# Fitting a minibinder to the beta sliding clamp

An arginine, long and positively charged, sits one place from the end of our target, the beta sliding clamp of Hyphomicrobiales. The surface around it mixes charged loops with nonpolar side chains.

Target sequence: MRVTLERSALVKGLTHVHRVVERRNTIPILSNVLLKADNGALQLRATDLDLEVTESVPAEVAQPGATTVPAHTLYDIVRKLPEGAQVSLSSGSDGTSVELEAGRARFTLQALPESDFPDMTAGDMGNSFVLGAGAFKQLIEKTQFAISTEETRYYLNGIFLHCTDGGHGASVLRAVATDGHRLARVDIAAPDGAEGMPGVIVPRKAVSEIERLIEDADAPLTVELSDSKIRFTIGAVVLTSKLIDGTFPDYSRVIPTGNDKVMQVDTRSFERAVDLVSTVSSDRGRAVKLSIGDGRVVLTVNNPDSGTATEEIAAGYEGEPIDIGFNARYLLDIAGQLESQDARFELSDPGSPTLVRDGDDASALYVLMPMRV

Starting minibinder, 67 residues: MDDDDDDEIWLVEFLLKKARKFLSDDEAEEFIIFFFEFNEDEDYEDLYEEFPFNFIDFLLDFFFERR

Folding the sequences together gives this model.
């Protein structure tokens, strides 16, 4: 392999692919990025065996070929080169090294062969659709906080993505995440071609990576999937991930109906009040007690080791007074996703799930379990 | 000493009341059987105190086991 390209093109590709590479690998080649030069381009590929990111960047290819080099080392070198530099990459005589040359700078990197680099077998994808990247990014941003990190219930370690009836005869693409204590459900209009897709569970790492790869909200995003894999294409970047092999629970049945105690609060005031009273606890998992009544909500945190905090904000509420506790971090996670001026809390009793809505926006809803207070 | 019998009846009634908000009558009865099988080694007082705050967890497990 012998190739020359702009530093800026190489940094762009490496910025996208190097994040897939774990900091510690027991298998040495997983620390490497694949470099494949052909057809006026350099293809970069990185994988952790479950997730793969590929990006092709323009390059002058003097000699086609492929090799692998340490991903983080290559990235750190290229970032430190001067703006406007031309970067030359050449395989060594025995294929065990790659020489990088830029101006007078010269580096020799240890190489491993392409033949040892894992390849994710694509298989038949069966399903394909295209949508605005911004719409998909919104879908995952509003749900990913609720993905479970519990290892034993692995079927909760991702976003459940499926096409379903959104009401009024309109199909939606729906994302759902839950950890058993909070649940997020967010809809967007179903893209053409999505209706026949299987319901799939997209792993947490893939969700995080596609979110980061969507830089232009107006760009088209192509989604391809089967029962076992999902592939995202945006511009020159392709992300392929294994899907979680499991069945997502019947989440629709855990969403409360008939909660008749309704509180409306200014979203930013509520978020600020929760953050403020939580200051007396270093653990944001401590309960915030909401005392709702008399046109207000009083937020209280009592920490035996640090003290007590109280704050009061105006609330629209006409029901019987109620005291109910919630995890402060979970309240902040939900409030951070709300875009409307008002947040709507639909409550039942202090030991029952609460439904949180983003004002009158029917496309998103959140379920939140109470805490003991 | 049959304190456990009284606690079990009370716990079953409490669980049924919560479950019927989300499940049909038949499903709620199945859920009760599932719940006691899943927690057979647990103290009834601990279950009663913790159940309201972990209810969605138990529902998700119940739905998973029935698939």
């Amino acid at each position: 392999m012998r190739v020359t390209l702009e530093r800026s093109a190489l940094v762009k590709g490496l910025t996208h692919v190097h994040r897939v590479v774990e900091r510690r690998n027991t298998i040495p080649i997983l620390s490497n990025v694949l470099l494949k030069a052909d057809n006026g381009a350099l293809q970069l590929r990185a994988t952790d065996l479950d997730l793969e990111v590929t990006e092709s960047v323009p390059a002058e290819v003097a000699q086609p070929g492929a090799t692998t080099v340490p991903a983080h080392t290559l990235y750190d070198i290229v970032r430190k080169l001067p703006e406007g530099a031309q970067v030359s990459l050449s395989s060594g005589s025995d294929g065990t090294s790659v020489e990088l040359e830029a101006g007078r700078a010269r580096f020799t990197l240890q190489a491993l062969p392409e033949s040892d680099f894992p390849d994710m077998t694509a298989g038949d994808m069966g399903n394909s659709f295209v949508l605005g990247a911004g719409a998909f990014k919104q879908l995952i941003e509003k749900t990913q906080f609720a993905i479970s990190t519990e290892e034993t219930r692995y079927y909760l370690n991702g976003i459940f993505l499926h096409c379903t009836d959104g009401g009024h005869g309109a199909s939606v693409l729906r994302a759902v995440a839950t950890d058993g204590h909070r649940l997020a459900r967010v809809d967007i209009a179903a893209p053409d071609g999505a209706e026949g897709m299987p319901g799939v569970i997209v792993p947490r790492k893939a969700v995080s990576e596609i979110e980061r790869l969507i830089e232009d909200a107006d760009a088209p995003l192509t989604v391809e999937l089967s029962d076992s894999k999902i592939r995202f294409t945006i511009g020159a970047v392709v992300l392929t991930s294994k899907l979680i092999d499991g069945t997502f629970p019947d989440y629709s049945r855990v969403i409360p109906t008939g909660n008749d105690k309704v509180m409306q609060v200014d979203t930013r005031s509520f978020e600020r009040a929760v953050d403020l009273v939580s200051t007396v606890s270093s653990d944001r998992g401590r309960a915030v007690k909401l005392s709702i009544g008399d046109g207000r909500v009083v937020l209280t945190v009592n920490n035996p080791d640090s003290g007590t905090a109280t704050e009061e904000i105006a609330a629209g509420y006409e029901g019987e007074p109620i005291d109910i506790g919630f995890n402060a971090r979970y309240l902040l996670d939900i409030a951070g996703q709300l875009e409307s001026q008002d947040a709507r809390f639909e409550l039942s009793d202090p030991g029952s799930p609460t439904l949180v809505r983003d004002g009158d926006d029917a496309s998103a809803l959140y379920v939140l379990m109470p805490m003991r207070v | 000493m049959d304190d456990d019998d009284d606690d079990e009846i009370w716990l079953v009634e409490f669980l049924l009341k919560k479950a019927r908000k989300f499940l049909s009558d038949d499903e709620a009865e199945e859920f009760i059987i599932f719940f006691f099988e899943f927690n057979e080694d647990e103290d009834y007082e601990d279950l009663y105190e913790e159940f309201p705050f972990n209810f969605i967890d138990f529902l998700l497990d119940f739905f998973f086991e029935r698939r």

Every structure and outcome here is computed from a model of the interface, and none is measured. All changes are to the binder, and the starting sequence serves as the current lead until a design surpasses it.

1. Take p.Glu50Asp with p.Phe53Asn, both in helix 3. The starting binder has no reliable placement on the clamp, so we cannot say what either residue touches. Does this design bind better or worse? Prediction: worse; binding drops. It cannot be placed reliably either, so contacts offer no explanation. We keep the starting sequence.

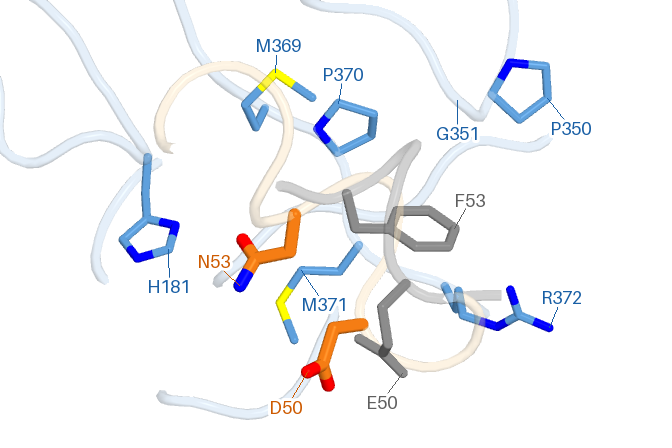
Changes p.Phe53Asn and p.Glu50Asp near target Met369, Pro370 and Arg372, with old side chains gray, new ones orange and target residues blue. These views use one predicted model apiece and draw its polar contacts as dashes; only those that persist from model to model count as bonds in the text.

2. Consider p.Glu27Gln in helix 2 with p.Asp57Gln in helix 3, again with no known contacts to start from. Do they reduce affinity? Prediction: no, affinity seems to increase. The binder now settles into a definite position. Its Gln27 hydrogen-bonds to target Arg253, while its Gln57 rests against target Arg153 and Gly180, making a backbone-to-backbone hydrogen bond with the glycine. Removing a negative charge near target Glu150 and Asp179 may help, though neither change is tested alone. This becomes the current lead.

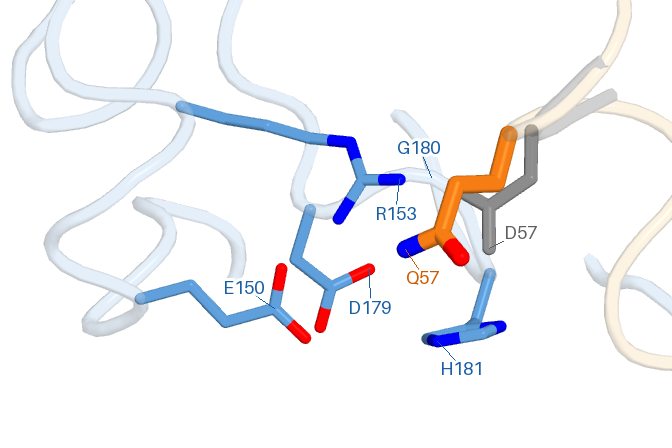
Change p.Asp57Gln with target Arg153, Asp179 and Gly180.

3. Binder Leu60, in helix 3, lies against target Pro249 and Val254. Does p.Leu60Ile weaken binding? Prediction: yes, greatly. The binder no longer docks convincingly. Isoleucine is leucine's size but branches closer to the backbone, so shape probably matters here.

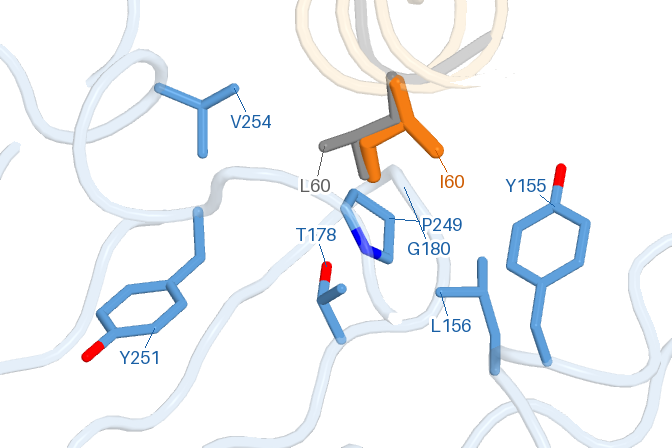
Change p.Leu60Ile among target Thr178, Pro249 and Val254.

4. Binder Lys18, in helix 1, forms a salt bridge with target Asp349, and binder Leu23, in a loop, grazes target Arg253. Would you expect p.Lys18Arg with p.Leu23Gln to bind better or worse than the current lead? Prediction: far worse. The placement becomes uncertain. Arginine keeps the charge, so its bulkier tip or the loss of leucine may be responsible.

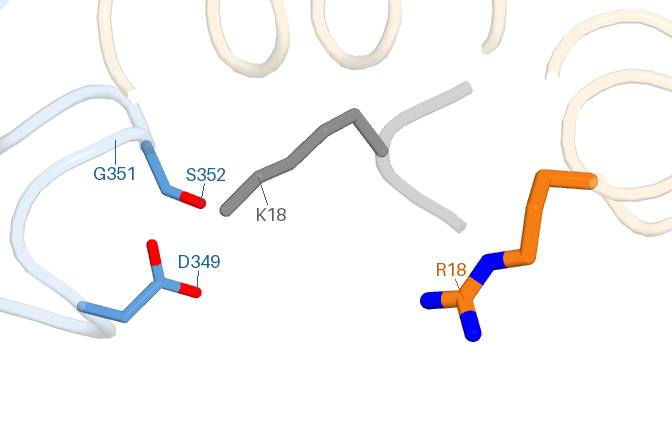
Change p.Lys18Arg, overlaid on the earlier design's pose, beside target Asp349 and Ser352.

5. Binder Leu59, in helix 3, touches target Val254, and the binder's terminal Arg67 leans on target Thr247. Does p.Leu59Val with p.Arg67Ser reduce affinity? Prediction: yes, affinity seems to decrease. No dependable arrangement emerges. Both replacements are shorter, and either might fail to reach its partner.

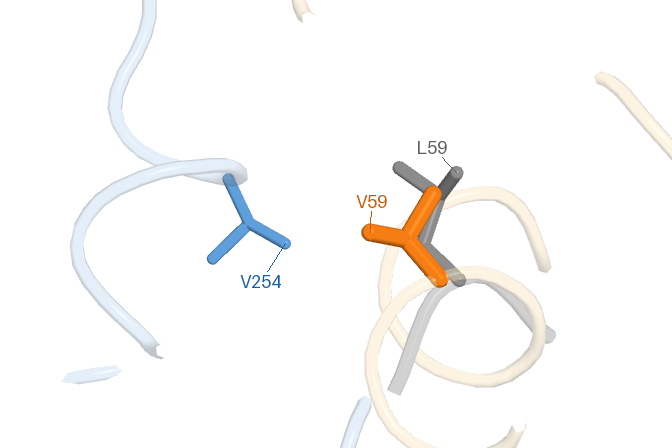
Change p.Leu59Val beside target Val254.

6. Binder Phe22, in helix 1, sits against target Val254 and Pro353, while binder Asp61, in helix 3, pairs with the charge of target Arg153. Does p.Phe22Leu with p.Asp61Asn weaken binding? Prediction: yes, severely. The model cannot settle the binder's position. Losing the aromatic ring, the salt bridge or both could account for this.

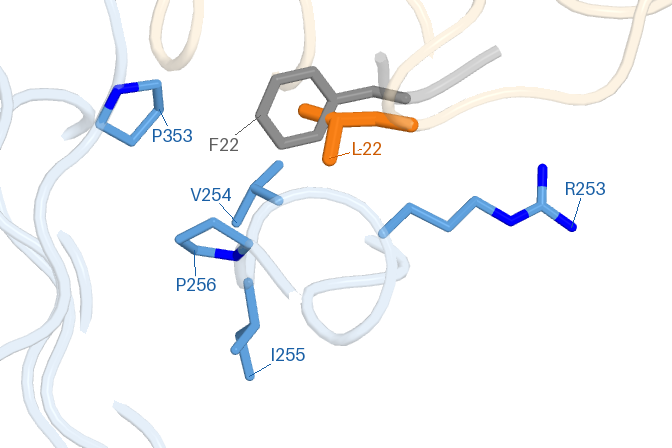
Change p.Phe22Leu with target Val254, Pro256 and Pro353.

7. In helix 3, binder Phe64 meets target Tyr155. Suppose we are weighing p.Phe64Tyr: does it bind better or worse? Prediction: far better. Tyrosine keeps that contact, and neighbouring binder Phe63 gains contact with target Asp250 and Val254. The added hydroxyl may suit a partly exposed site and help this end of the helix settle. We carry the change forward.

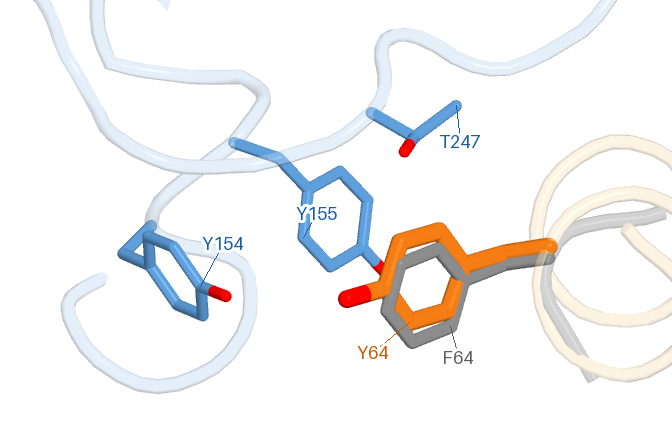
Change p.Phe64Tyr with target Tyr154, Tyr155 and Thr247.

8. Binder Asn54, also in helix 3, only brushes target His181. Does p.Asn54Glu reduce affinity? Prediction: yes, affinity seems to fall sharply. The binder loses its defined position, which so light a contact hardly explains. Perhaps a longer, negative side chain is unwelcome near target Asp179.

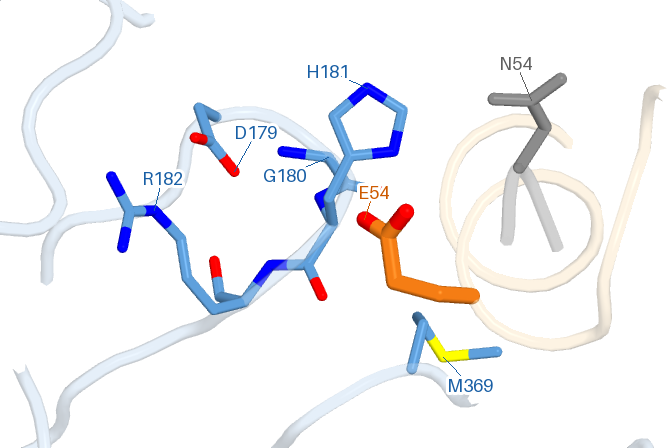
Change p.Asn54Glu, overlaid on the earlier design's pose, near target Asp179, His181 and Arg182.

9. Binder Tyr48, in helix 3, lies against target Arg372 and hydrogen-bonds to it, while binder Asp61 has its salt bridge with target Arg153. Does p.Tyr48Asp with p.Asp61Ser weaken binding? Prediction: yes, by a wide margin. The new Asp48 keeps a backbone hydrogen bond and forms a salt bridge with target Arg372, but the ring's packing is gone. The new Ser61 offers target Arg153 a hydrogen bond without a charge. Elsewhere, binder Phe22 gains a backbone hydrogen bond to target Arg253, yet binder Phe55 leaves target Pro353 and Met369, and binder Phe63 leaves target Asp250. The losses apparently outweigh the gains.

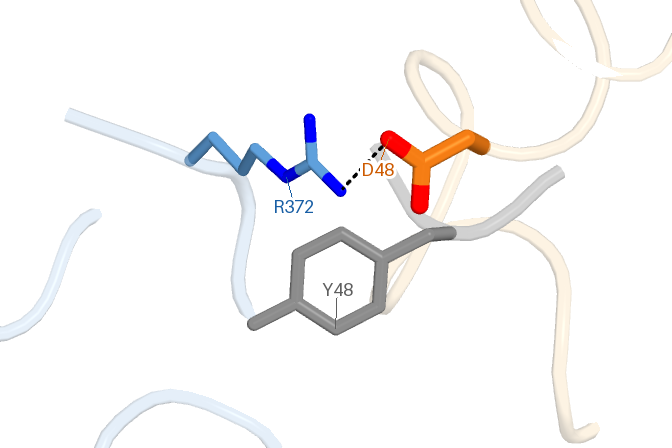
Change p.Tyr48Asp beside target Arg372.

10. Binder Lys21, in helix 1, hydrogen-bonds to target Ser348 and forms a salt bridge with target Asp349; binder Asn54 still skims target His181. Is p.Lys21Gln with p.Asn54Glu better or worse than the current lead? Prediction: much worse; binding drops steeply. There is no trustworthy placement. The glutamate was very costly alone, so we learn little about the lysine.

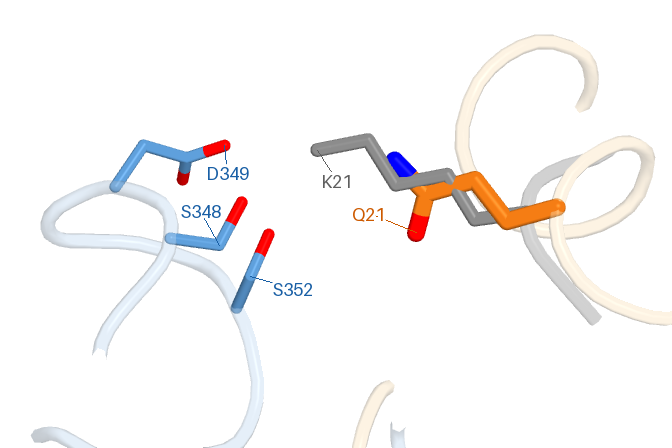
Change p.Lys21Gln, overlaid on the earlier design's pose, with target Ser348 and Asp349.

11. Now combine p.Glu50Ile, p.Pro52Ala and p.Arg67Gln. In helix 3, binder Glu50 has no lasting partner, and binder Pro52 touches target Gly351, Pro370 and Arg372; binder Arg67 rests on target Thr247. Is affinity reduced? Prediction: no, it seems to rise. The new Ile50 also lacks a steady partner, Ala52 retains only target Gly351, and Gln67 just reaches target Thr247. Binder Lys21 loses its salt bridge, and binder Tyr48 loses its packing and backbone hydrogen bond with target Arg372. However, binder Phe53 gains target Pro370 and Arg372, and binder Leu60 gains target Thr178. Alanine may let the helix seat better than proline does, but no single change can take the credit. All three enter the current lead.

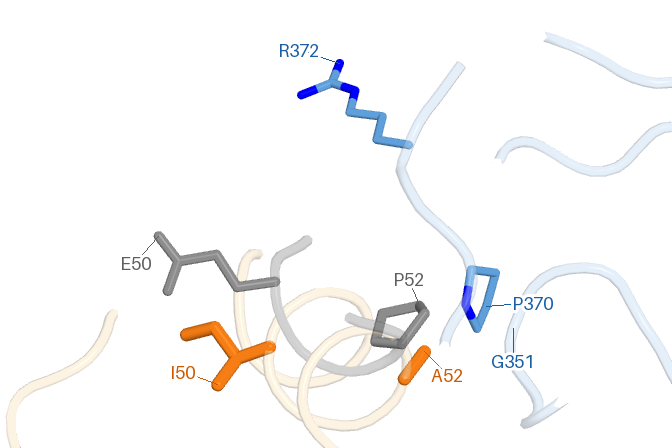
Changes p.Pro52Ala and p.Glu50Ile with target Gly351, Pro370 and Arg372.

12. Binder Leu60 now nestles among target Thr178, Pro249 and Val254. Does p.Leu60Ile weaken binding in this setting? Prediction: yes, it does. Isoleucine holds only target Pro249, and binder Phe63 slips off target Asp250. As in design 3, leucine's shape appears to fill this hollow better.

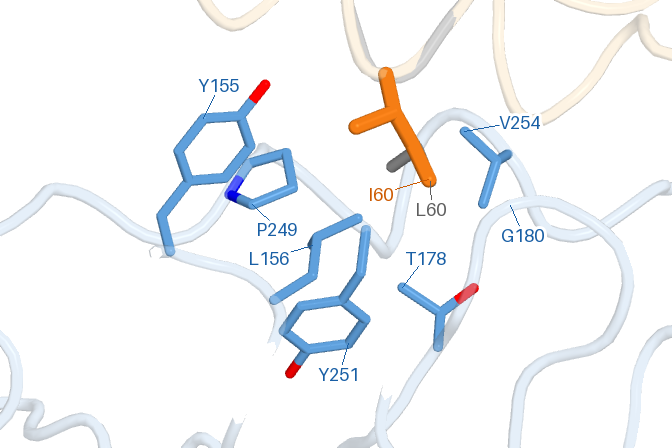
Change p.Leu60Ile with target Tyr155, Thr178, Pro249 and Val254.

13. In helix 3, binder Glu49 lies along target Arg372 in a salt bridge, and binder Phe53 covers target Pro370, Met371 and Arg372. Would p.Glu49His with p.Phe53Tyr bind better or worse? Prediction: far worse. Histidine still touches the arginine but replaces the salt bridge with a hydrogen bond. Tyrosine keeps target Pro370 and Met371 but loses the arginine. A looser hold on that residue, through either change, is a plausible cause.

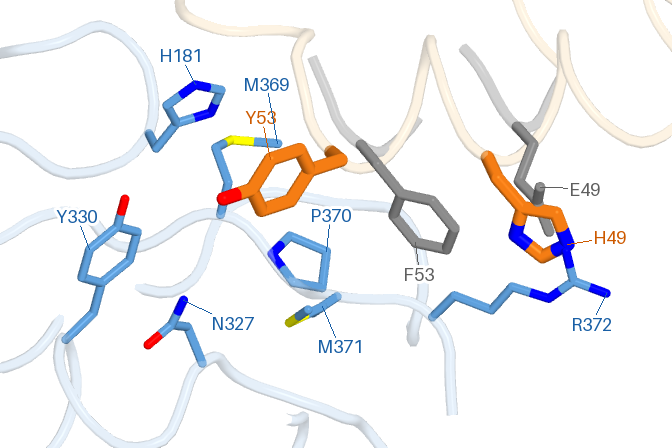
Changes p.Phe53Tyr and p.Glu49His with target Pro370, Met371 and Arg372.

14. Binder Gln27 hydrogen-bonds to target Arg253, and binder Ile56, in helix 3, contacts target Gly180, Val254, Pro353, Val367 and Met369. Does p.Gln27Glu with p.Ile56Met reduce affinity? Prediction: no, affinity seems to increase. The restored glutamate forms a salt bridge with target Arg253. Methionine gives up target Pro353 but adds target His181, Arg182 and Leu183, while binder Phe55 loses target Met369. A flexible, unbranched chain probably reaches further into the pocket, and the charge pair may also contribute. Both changes join the current lead.

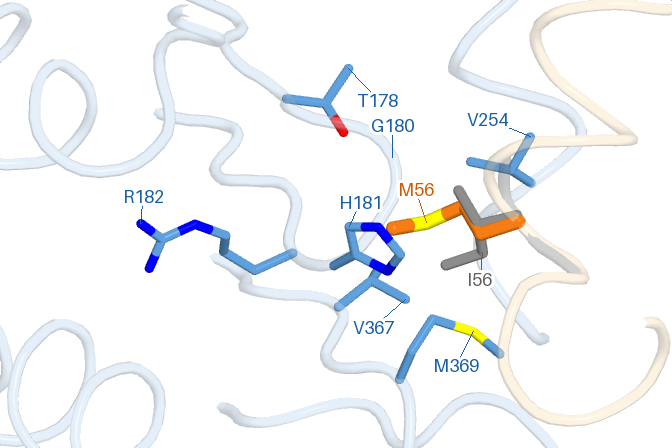
Change p.Ile56Met among target His181, Arg182, Val367 and Met369.

15. In helix 3, binder Tyr44 makes no consistent contact, while binder Gln57 lies against target Arg153 and Gly180. Does p.Tyr44Trp with p.Gln57Ser weaken binding? Prediction: no, binding looks about the same. Tryptophan finds no steady partner either. Serine keeps the contact and backbone hydrogen bond with target Gly180 and now hydrogen-bonds to target Arg153, which may offset its smaller size. The current lead stands.

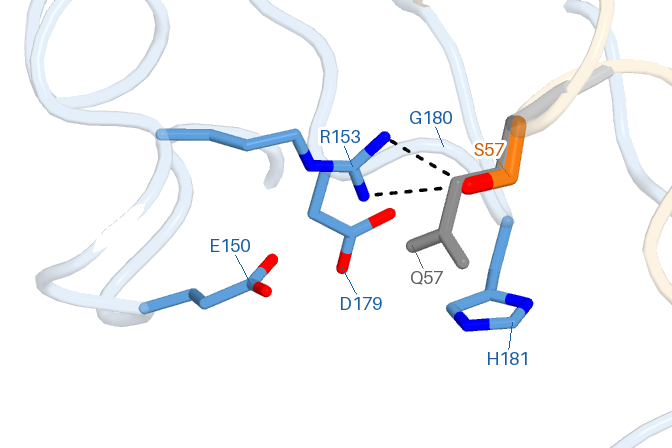
Change p.Gln57Ser with target Arg153 and Gly180.

Design 14 is the best overall, with a confidently modelled interface and predicted binding far better than at the start. It carries p.Glu50Ile, p.Pro52Ala, p.Ile56Met, p.Asp57Gln, p.Phe64Tyr and p.Arg67Gln.

Final sequence: MDDDDDDEIWLVEFLLKKARKFLSDDEAEEFIIFFFEFNEDEDYEDLYEIFAFNFMQFLLDFFYERQ

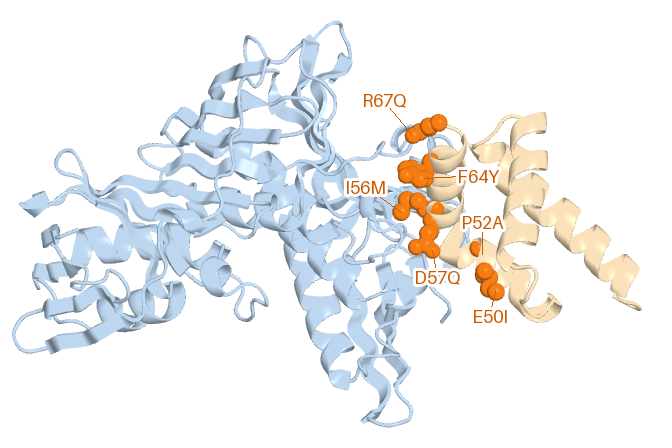
The whole final complex, with the target pale blue, the binder pale orange and side chains that differ from the start as orange spheres.

So what does this target want? The predictions favor a nonpolar face on binder helix 3: methionine at 56 reaching target Leu183 and Val367, leucine at 60 against target Pro249, and phenylalanine at 53 across target Pro370 to Arg372. Binder Phe22, Leu59 and Phe63 gather around target Val254. Tyrosine at binder position 64 is the clearest single gain, and in the final model it also hydrogen-bonds to target Tyr154.

Around that core, they favor complementary charges: binder Glu27, Glu49 and Asp61 face target Arg253, Arg372 and Arg153 respectively, and binder Lys18 faces target Asp349. Alanine appears to suit binder position 52, and a neutral polar side chain position 57. The predictions argue most directly against isoleucine at binder position 60 and glutamate at 54. Less certainly, since those changes come in pairs, they discourage shrinking the binder's nonpolar contact residues or removing its charge at 49 or 61.